# A nanobody against a tape measure chaperone

The site on this tape measure chaperone poses a problem of mixed chemistry. Its helices expose methionines, prolines and aromatic rings, while lysines, polar side chains and a short loop lie close by. A binder has to cover the greasy surface while accommodating the polar groups around it.

Target sequence: MAKFKIRIGGELPSFKLPVTFTCPDGKDATINMTVKHHSTDEMKEFYESEEKAPKGNVDFIRFMAEGWDLDEEFTDENISWLCSHYPSFVMALPQTYMAALAGHRAKV

Starting nanobody: QVQLQESGGGLVQPGGSLRLSCAASGDIRSFFIMGWYRQSPGKQRELVATINGRNAKNHVYSVKGRFTISRENAKNAWYLQMNSLKPEDTGVYYCHALTLSAPDSWGQGTQVTVSS

Predicted complex (target, then binder):
Amino acid sequence: MAKFKIRIGGELPSFKLPVTFTCPDGKDATINMTVKHHSTDEMKEFYESEEKAPKGNVDFIRFMAEGWDLDEEFTDENISWLCSHYPSFVMALPQTYMAALAGHRAKV
Amino acid sequence: QVQLQESGGGLVQPGGSLRLSCAASGDIRSFFIMGWYRQSPGKQRELVATINGRNAKNHVYSVKGRFTISRENAKNAWYLQMNSLKPEDTGVYYCHALTLSAPDSWGQGTQVTVSS
């Protein structure tokens, strides 16, 4: 496999991120997300908007991710359904994502 | 590392209300996601509610319609309004934040007891 090569000023590739979360029955589930490689400045810009927009879980998930390995398509409707039925995923994704961006992947 | 401090716990009768507060040492406008967890005796700590930096709120099934998470940027704080409390809500409640620059931050916890 080709190794990732850093290119100053180039686009940063998306990467795969397994996200594990606890379901309501107490068992863990994992979704393999395809996530965007945001810089620290892009993260900060996402939260400095002062506009009052009807932004919810879909915008939050799409800021971090562009796909998943679920059989269902990565659509606004399906994202909203997942977040409303699995609130633990809404916390697990950003936790896993931020650890990955900082180079602190969870090994346990 | 951000310091978090809970307040507002206590003893309340079933059907009563409490409002928990979490005060942060940093500017919560830069927080990626904030939340409340609880731990009942003999159980694992479990998520109760989340609020992200764009005000999207999520509540777990057992508290939906009874608890409401909210935030107040000017006070660097977020809250959990707990209505229609049940004995099953008894536990230690922890506030939690994921910041853009630091690992997960936790408060020390505040006891909520729902008992006749």

All structures are computed, and each change in binding reflects how a prediction model rates the interface, not a measurement. Residues are numbered sequentially along each chain, not by an antibody convention. Each design is made from the current lead, the best so far, and compared with it. Mutations are always in the binder, mostly in its three recognition loops, CDR1 to CDR3.

## 1. Ala56→Leu

Ala56, in CDR2, rests against Gly56 of the target's loop. Replacing it with leucine is predicted to impair binding.

Leucine reaches further, to the target's Asn57 and Phe60, and new hydrogen bonds form elsewhere. However, the binder's Ile33, Arg54 and His96 each lose some packing. The larger side chain probably disturbs the fit of its neighbours. The starting nanobody remains the current lead.

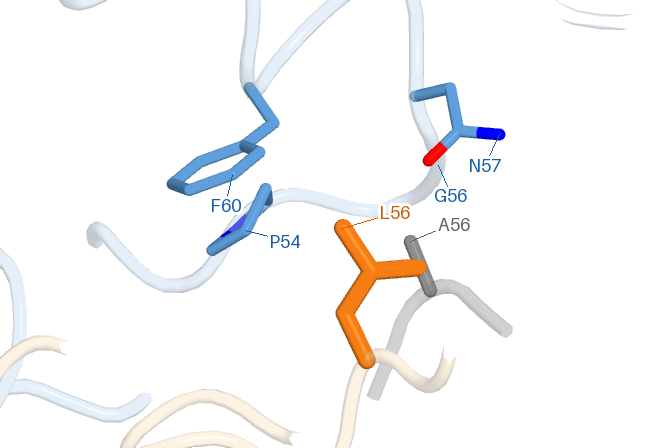
Ala56→Leu beside target Gly56, Asn57 and Phe60, with the old side chain gray, the new one orange and target residues blue. In every panel, a dashed line is a polar contact in that particular model; some don't hold up in repeat predictions, and the text doesn't count them.

## 2. Gly53→Arg

Gly53 of CDR2 only grazes the target's Tyr47. With arginine here, the design underperforms in silico.

Arginine lies against Tyr47 and hydrogen-bonds to the target backbone at Tyr47 and Ser49, so the contacts do not explain the decline. Possibly the loop needs glycine's small size or backbone freedom.

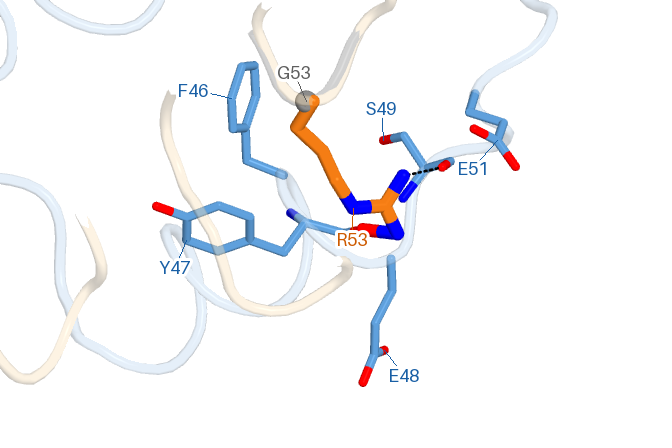
Gly53→Arg with target Tyr47, Glu48 and Ser49.

## 3. Asn52→Tyr

Asn52, also in CDR2, touches the target's Phe60. When it becomes tyrosine, predicted affinity decreases.

The model cannot place this design reliably, leaving its contacts unknown. Aromatic rings often pair well, but a broad, rigid side chain may not fit here.

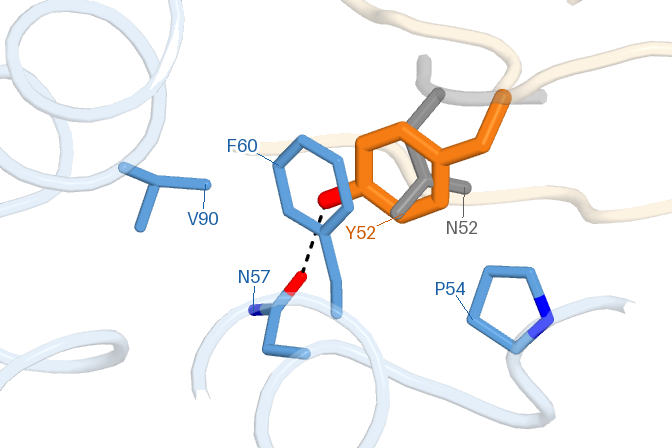
Asn52→Tyr near target Asn57, Phe60 and Val90.

## 4. Leu98→Met

Leu98 of CDR3 sits against the target's helical Pro94, Gln95 and Met98. The mutation to methionine makes predicted affinity fall sharply.

No dependable binding geometry emerges. Methionine is also nonpolar, but unbranched and more flexible, which suggests that leucine's shape matters along with its hydrophobicity.

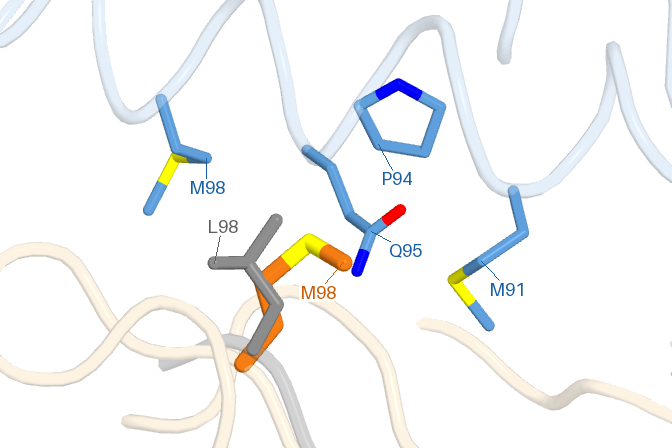
Leu98→Met beside target Pro94, Gln95 and Met98.

## 5. Asn58→Tyr

In CDR2, Asn58 hydrogen-bonds to the target's Asn57 and touches its Val90. With tyrosine in its place, the modelled interface deteriorates.

Tyrosine contacts Asn57, Pro87 and Val90 and hydrogen-bonds to the backbone of Cys83, but the bond to Asn57 is gone. The binder's Phe32 also loses its backbone hydrogen bond to target Tyr47, and Ile33 leaves target Val90. The ring seems to cost more than it adds.

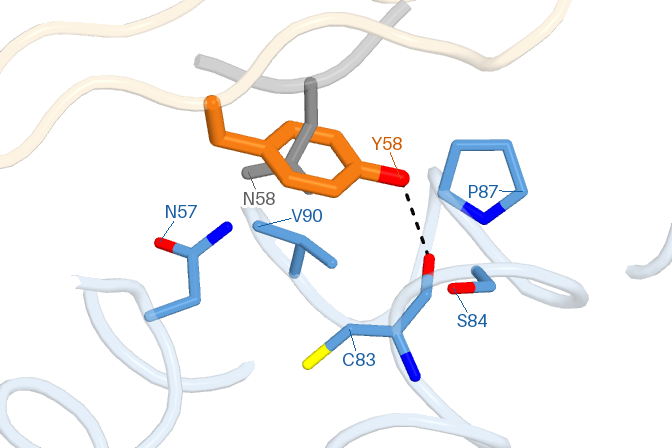
Asn58→Tyr among target Asn57, Cys83, Pro87 and Val90.

## 6. Asn58→Trp

The same asparagine, partner of the target's Asn57 and Val90, now becomes tryptophan. This design badly underperforms in silico.

Its placement is too uncertain to interpret. Taken with tyrosine, the result suggests that a small amide suits this position better than a large ring.

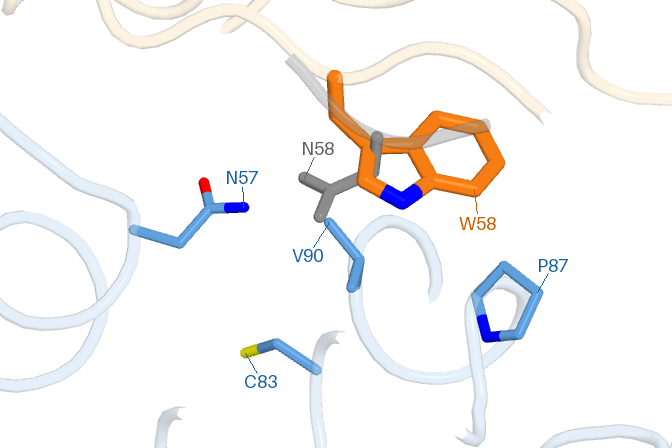
Asn58→Trp near target Asn57, Pro87 and Val90.

## 7. Leu100→Phe

Leu100 of CDR3 lies on the target's Met43 and Tyr47. Substituting phenylalanine is predicted to improve binding.

The ring keeps both contacts and extends to the target's Lys44 and Met98, while the binder's Arg54 gains contact with target Glu50. A flat aromatic face is well suited to methionine, tyrosine and the hydrocarbon stem of lysine, and probably covers this patch more fully. This design becomes the current lead, and Phe100 is carried forward.

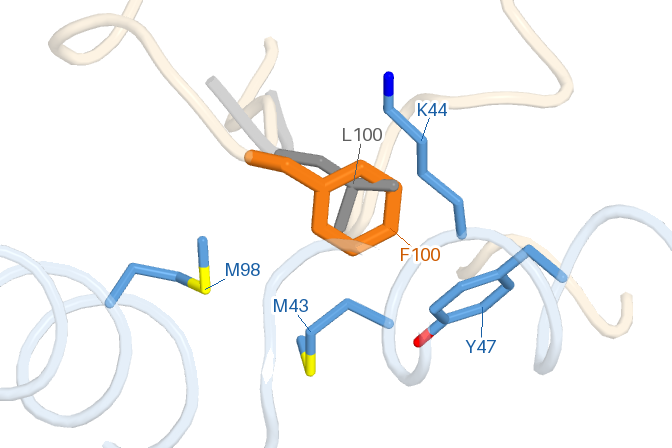
Leu100→Phe with target Met43, Lys44, Tyr47 and Met98.

## 8. Asn52→Arg

Asn52, still against the target's Phe60, is changed to arginine. Predicted affinity decreases steeply.

Arginine retains Phe60 and adds a hydrogen bond to target Asn57. Meanwhile the binder's Arg54 loses its packing on target Phe46 and Lys55, and its Leu98 parts from target Met98. As with tyrosine, bulk may be the problem, perhaps compounded by another positive charge near Arg54.

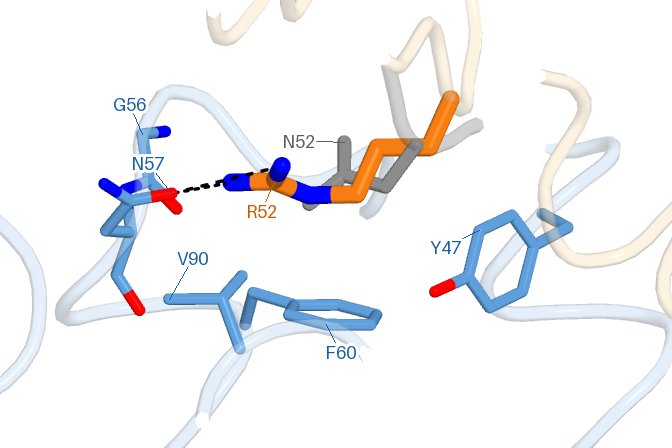
Asn52→Arg beside target Asn57, Phe60 and Val90.

## 9. Asn58→His and Leu98→Asn

Two mutations come together. Histidine replaces Asn58, which contacts the target's Asn57 and Val90, and asparagine replaces Leu98, which contacts its Pro94, Gln95 and Met98. The modelled interface deteriorates severely.

The prediction settles on no trustworthy arrangement, and the blame cannot be divided. Both changes are plausible liabilities: one puts another ring at position 58, and the other puts a polar amide on a largely greasy surface.

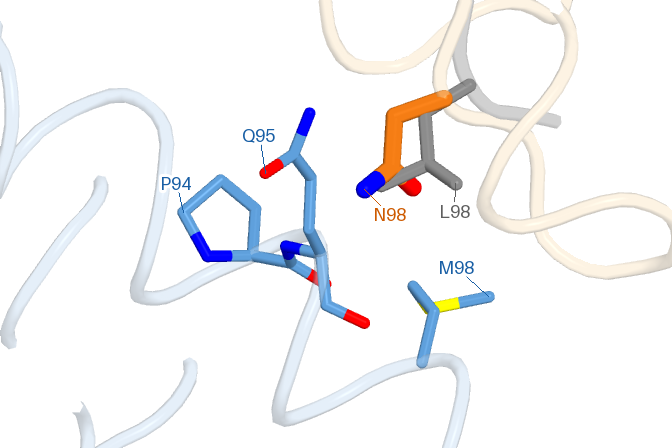
Leu98→Asn near target Pro94, Gln95 and Met98.

## 10. Ala56→Leu

Leucine again replaces Ala56, which touches the target's Gly56, this time with Phe100 present. Predicted affinity falls a long way.

Leucine contacts target Gly56 and Asn57, and the binder's Tyr37 gains a hydrogen bond to target Gln95. Yet Phe32, Asn52 and Arg54 lose packing on the target's Phe63, Phe60 and Lys55, respectively. In both backgrounds, extra bulk here appears to unseat other residues.

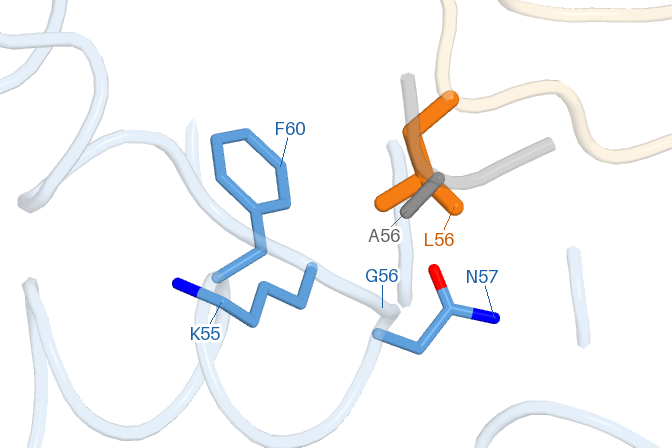
Ala56→Leu with target Lys55, Gly56 and Asn57.

## 11. Phe32→His

Phe32 of CDR1 nestles among the target's Met43, Tyr47, Phe60, Phe63, Met64, Pro94 and Met98, and its backbone hydrogen-bonds to Tyr47. Histidine here is predicted to impair binding greatly.

The model finds no convincing way to seat this design. Histidine is aromatic but smaller and more polar, so it would likely fill this hydrophobic pocket poorly and pay a penalty for leaving water.

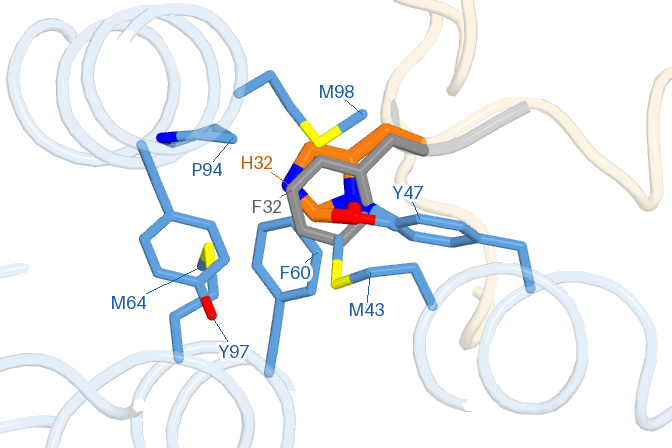
Phe32→His amid target Met43, Tyr47, Phe60, Met64, Pro94 and Met98.

## 12. Phe31→Arg

The neighbouring Phe31 makes only glancing contact with the target's Tyr47. On mutation to arginine, predicted affinity decreases dramatically.

Arginine is just as marginal at the interface, and the only gain is between the binder's Tyr61 and target His85. These contacts do not account for the loss. Phe31 may instead help shape the loop that presents Phe32.

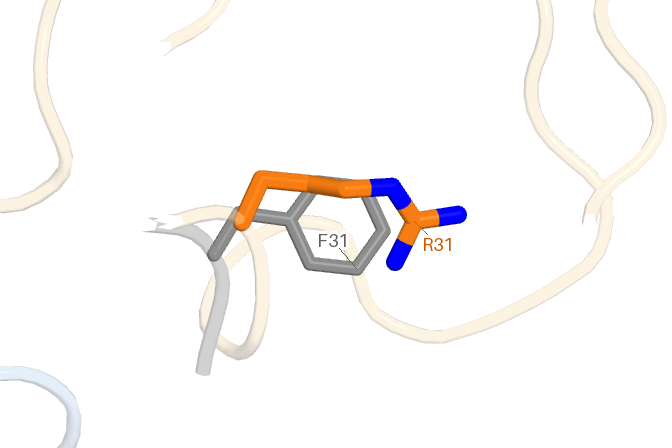
Phe31→Arg, with no target residue close enough to be drawn.

## 13. Asn52→Gln and Arg54→Gly

Both mutations lie in CDR2. Asn52 touches the target's Phe60. Arg54 lies along the target's Phe46, Tyr47, Glu50 and Lys55, with a hydrogen bond to the Phe46 backbone, a salt bridge to Glu50 and its charge close to that of Lys55. The double mutant outperforms the current lead in silico.

Gln52 keeps Phe60 and hydrogen-bonds to target Asn57, while Gly54 forms a backbone-to-backbone hydrogen bond with target Pro54. The binder's Leu47 gains target Pro87, although Asn58 loses target Val90. Removing arginine may relieve repulsion and let the two loops meet. Glutamine may reach Asn57 without the bulk of Arg52, which made that bond too. Neither mutation is tested alone, so the credit belongs to the pair, and both enter the current lead.

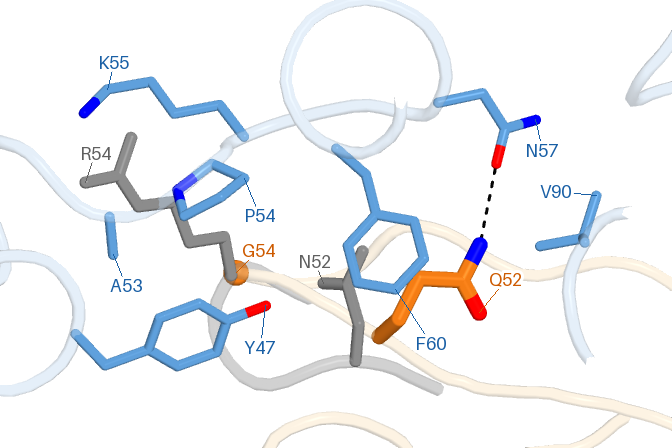
Asn52→Gln and Arg54→Gly with target Pro54, Lys55, Asn57 and Phe60.

## 14. Ser101→Glu

Ser101 of CDR3 has no persistent contact with the target. When it becomes glutamate, predicted affinity rises.

Glu101 lies against the target's Lys44 and forms a salt bridge with it, and the binder's Gln52 picks up target Val90. The likely benefit is charge pairing at the rim of the site, from a position with no steady contact to sacrifice. The current lead now includes Glu101.

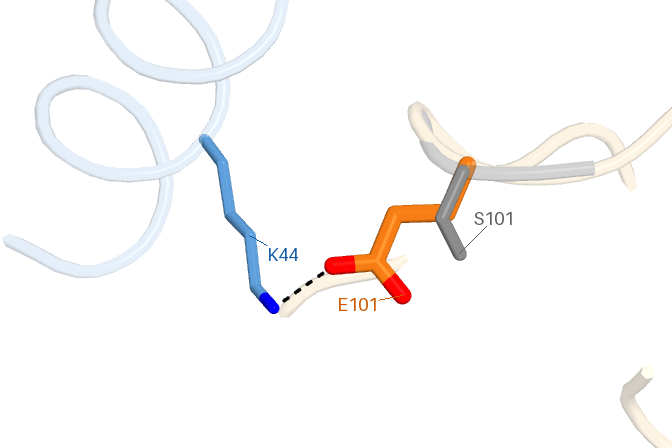
Ser101→Glu beside target Lys44.

## 15. Ala56→Gly

Ala56 now touches both Gly56 and Asn57 of the target. Trimming it to glycine is predicted to impair binding severely.

The nanobody shifts, leaving the glycine just brushing target Glu50 and Ala53. Despite new contacts from Phe32 and Asn55, the binder loses the hydrogen bonds from Gly54 to Pro54 and from Asn58 to Asn57, and Gln52 leaves Val90. Since leucine also fares poorly, alanine's methyl group seems to be the size that holds this loop in register.

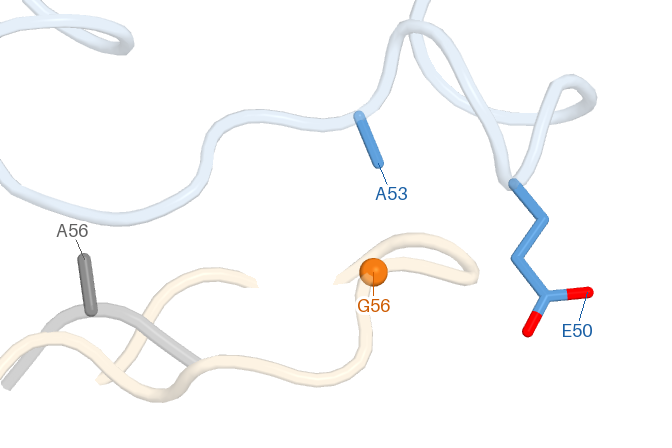
Ala56→Gly near target Glu50 and Ala53, with the old binder laid onto the new pose.

## 16. Ala102→Ser

Ala102, in CDR3, makes no lasting contact with the target. With serine here, predicted affinity is essentially unchanged.

Serine likewise finds no steady partner, so its hydroxyl presumably has little to contribute. The current lead keeps alanine.

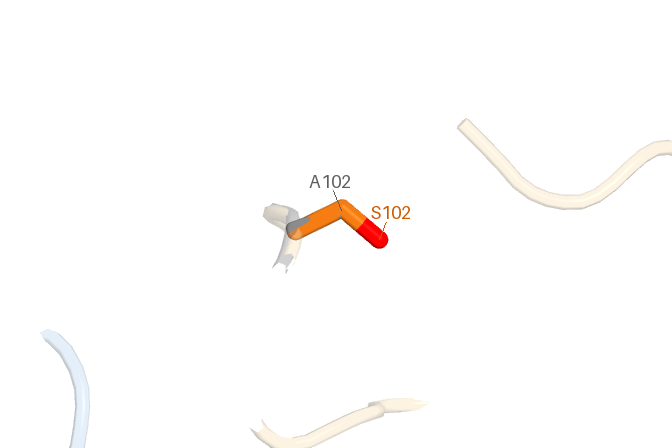
Ala102→Ser, with no target residue near enough to be drawn.

## 17. Gly53→Ile

Gly53 lightly brushes the target's Tyr47, Pro54 and Phe60. With isoleucine substituted, the modelled interface deteriorates markedly.

Isoleucine presses on Tyr47 and Pro54, and the binder's Ser30 also reaches Tyr47. But Phe32 loses both its packing and its backbone hydrogen bond with that tyrosine, and Gly54 loses its bond to Pro54. Together with the arginine result, this suggests that a bulky side chain here hinders close approach.

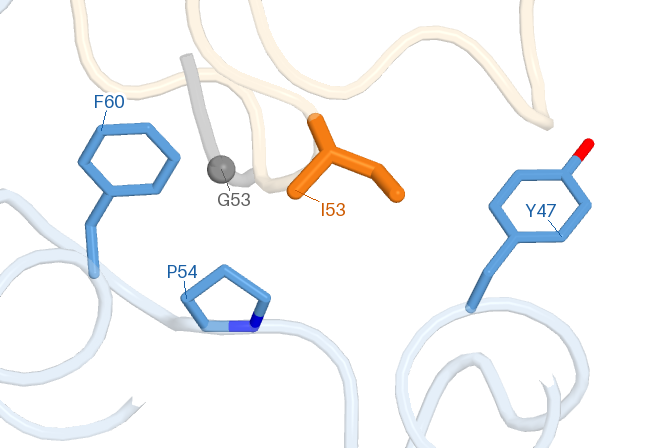
Gly53→Ile against target Tyr47, Pro54 and Phe60.

## What the target asks of a binder

The best design overall is design 14, carrying Asn52→Gln, Arg54→Gly, Leu100→Phe and Ser101→Glu. It far outperforms the starting nanobody in silico, and its interface is predicted with confidence.

Final sequence: QVQLQESGGGLVQPGGSLRLSCAASGDIRSFFIMGWYRQSPGKQRELVATIQGGNAKNHVYSVKGRFTISRENAKNAWYLQMNSLKPEDTGVYYCHALTFEAPDSWGQGTQVTVSS

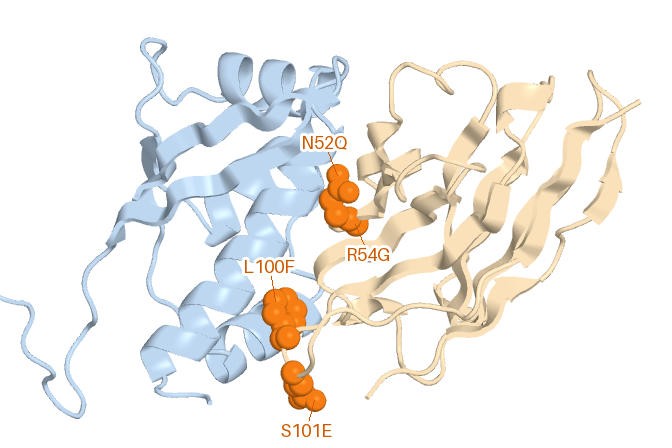
The final complex, with the target pale blue, the binder pale orange and side chains that differ from the start as orange spheres.

The predictions favor a closely fitted hydrophobic core. The binder's Phe32 fills the pocket around target Phe60, Phe63 and Met64, branched Leu98 rests on Pro94 and Met98, and aromatic Phe100 covers Met43 and Tyr47. Ile33 and the framework residues Tyr37 and Leu47 add packing on target Met91, though none of them is varied.

In CDR2, the predictions favor compact residues: glycine at 53, alanine at 56, and Gln52 together with Gly54. The amides of Gln52 and Asn58 hydrogen-bond to target Asn57. At the rim, an acidic residue at 101 complements target Lys44.

The changes to avoid, by these predictions, are bulk at 52, 53, 56 and 58, glycine at 56, histidine at 32, methionine at 98 and arginine at 31. Added contacts are no guarantee of a better modelled interface, especially when they come at the expense of those already in place.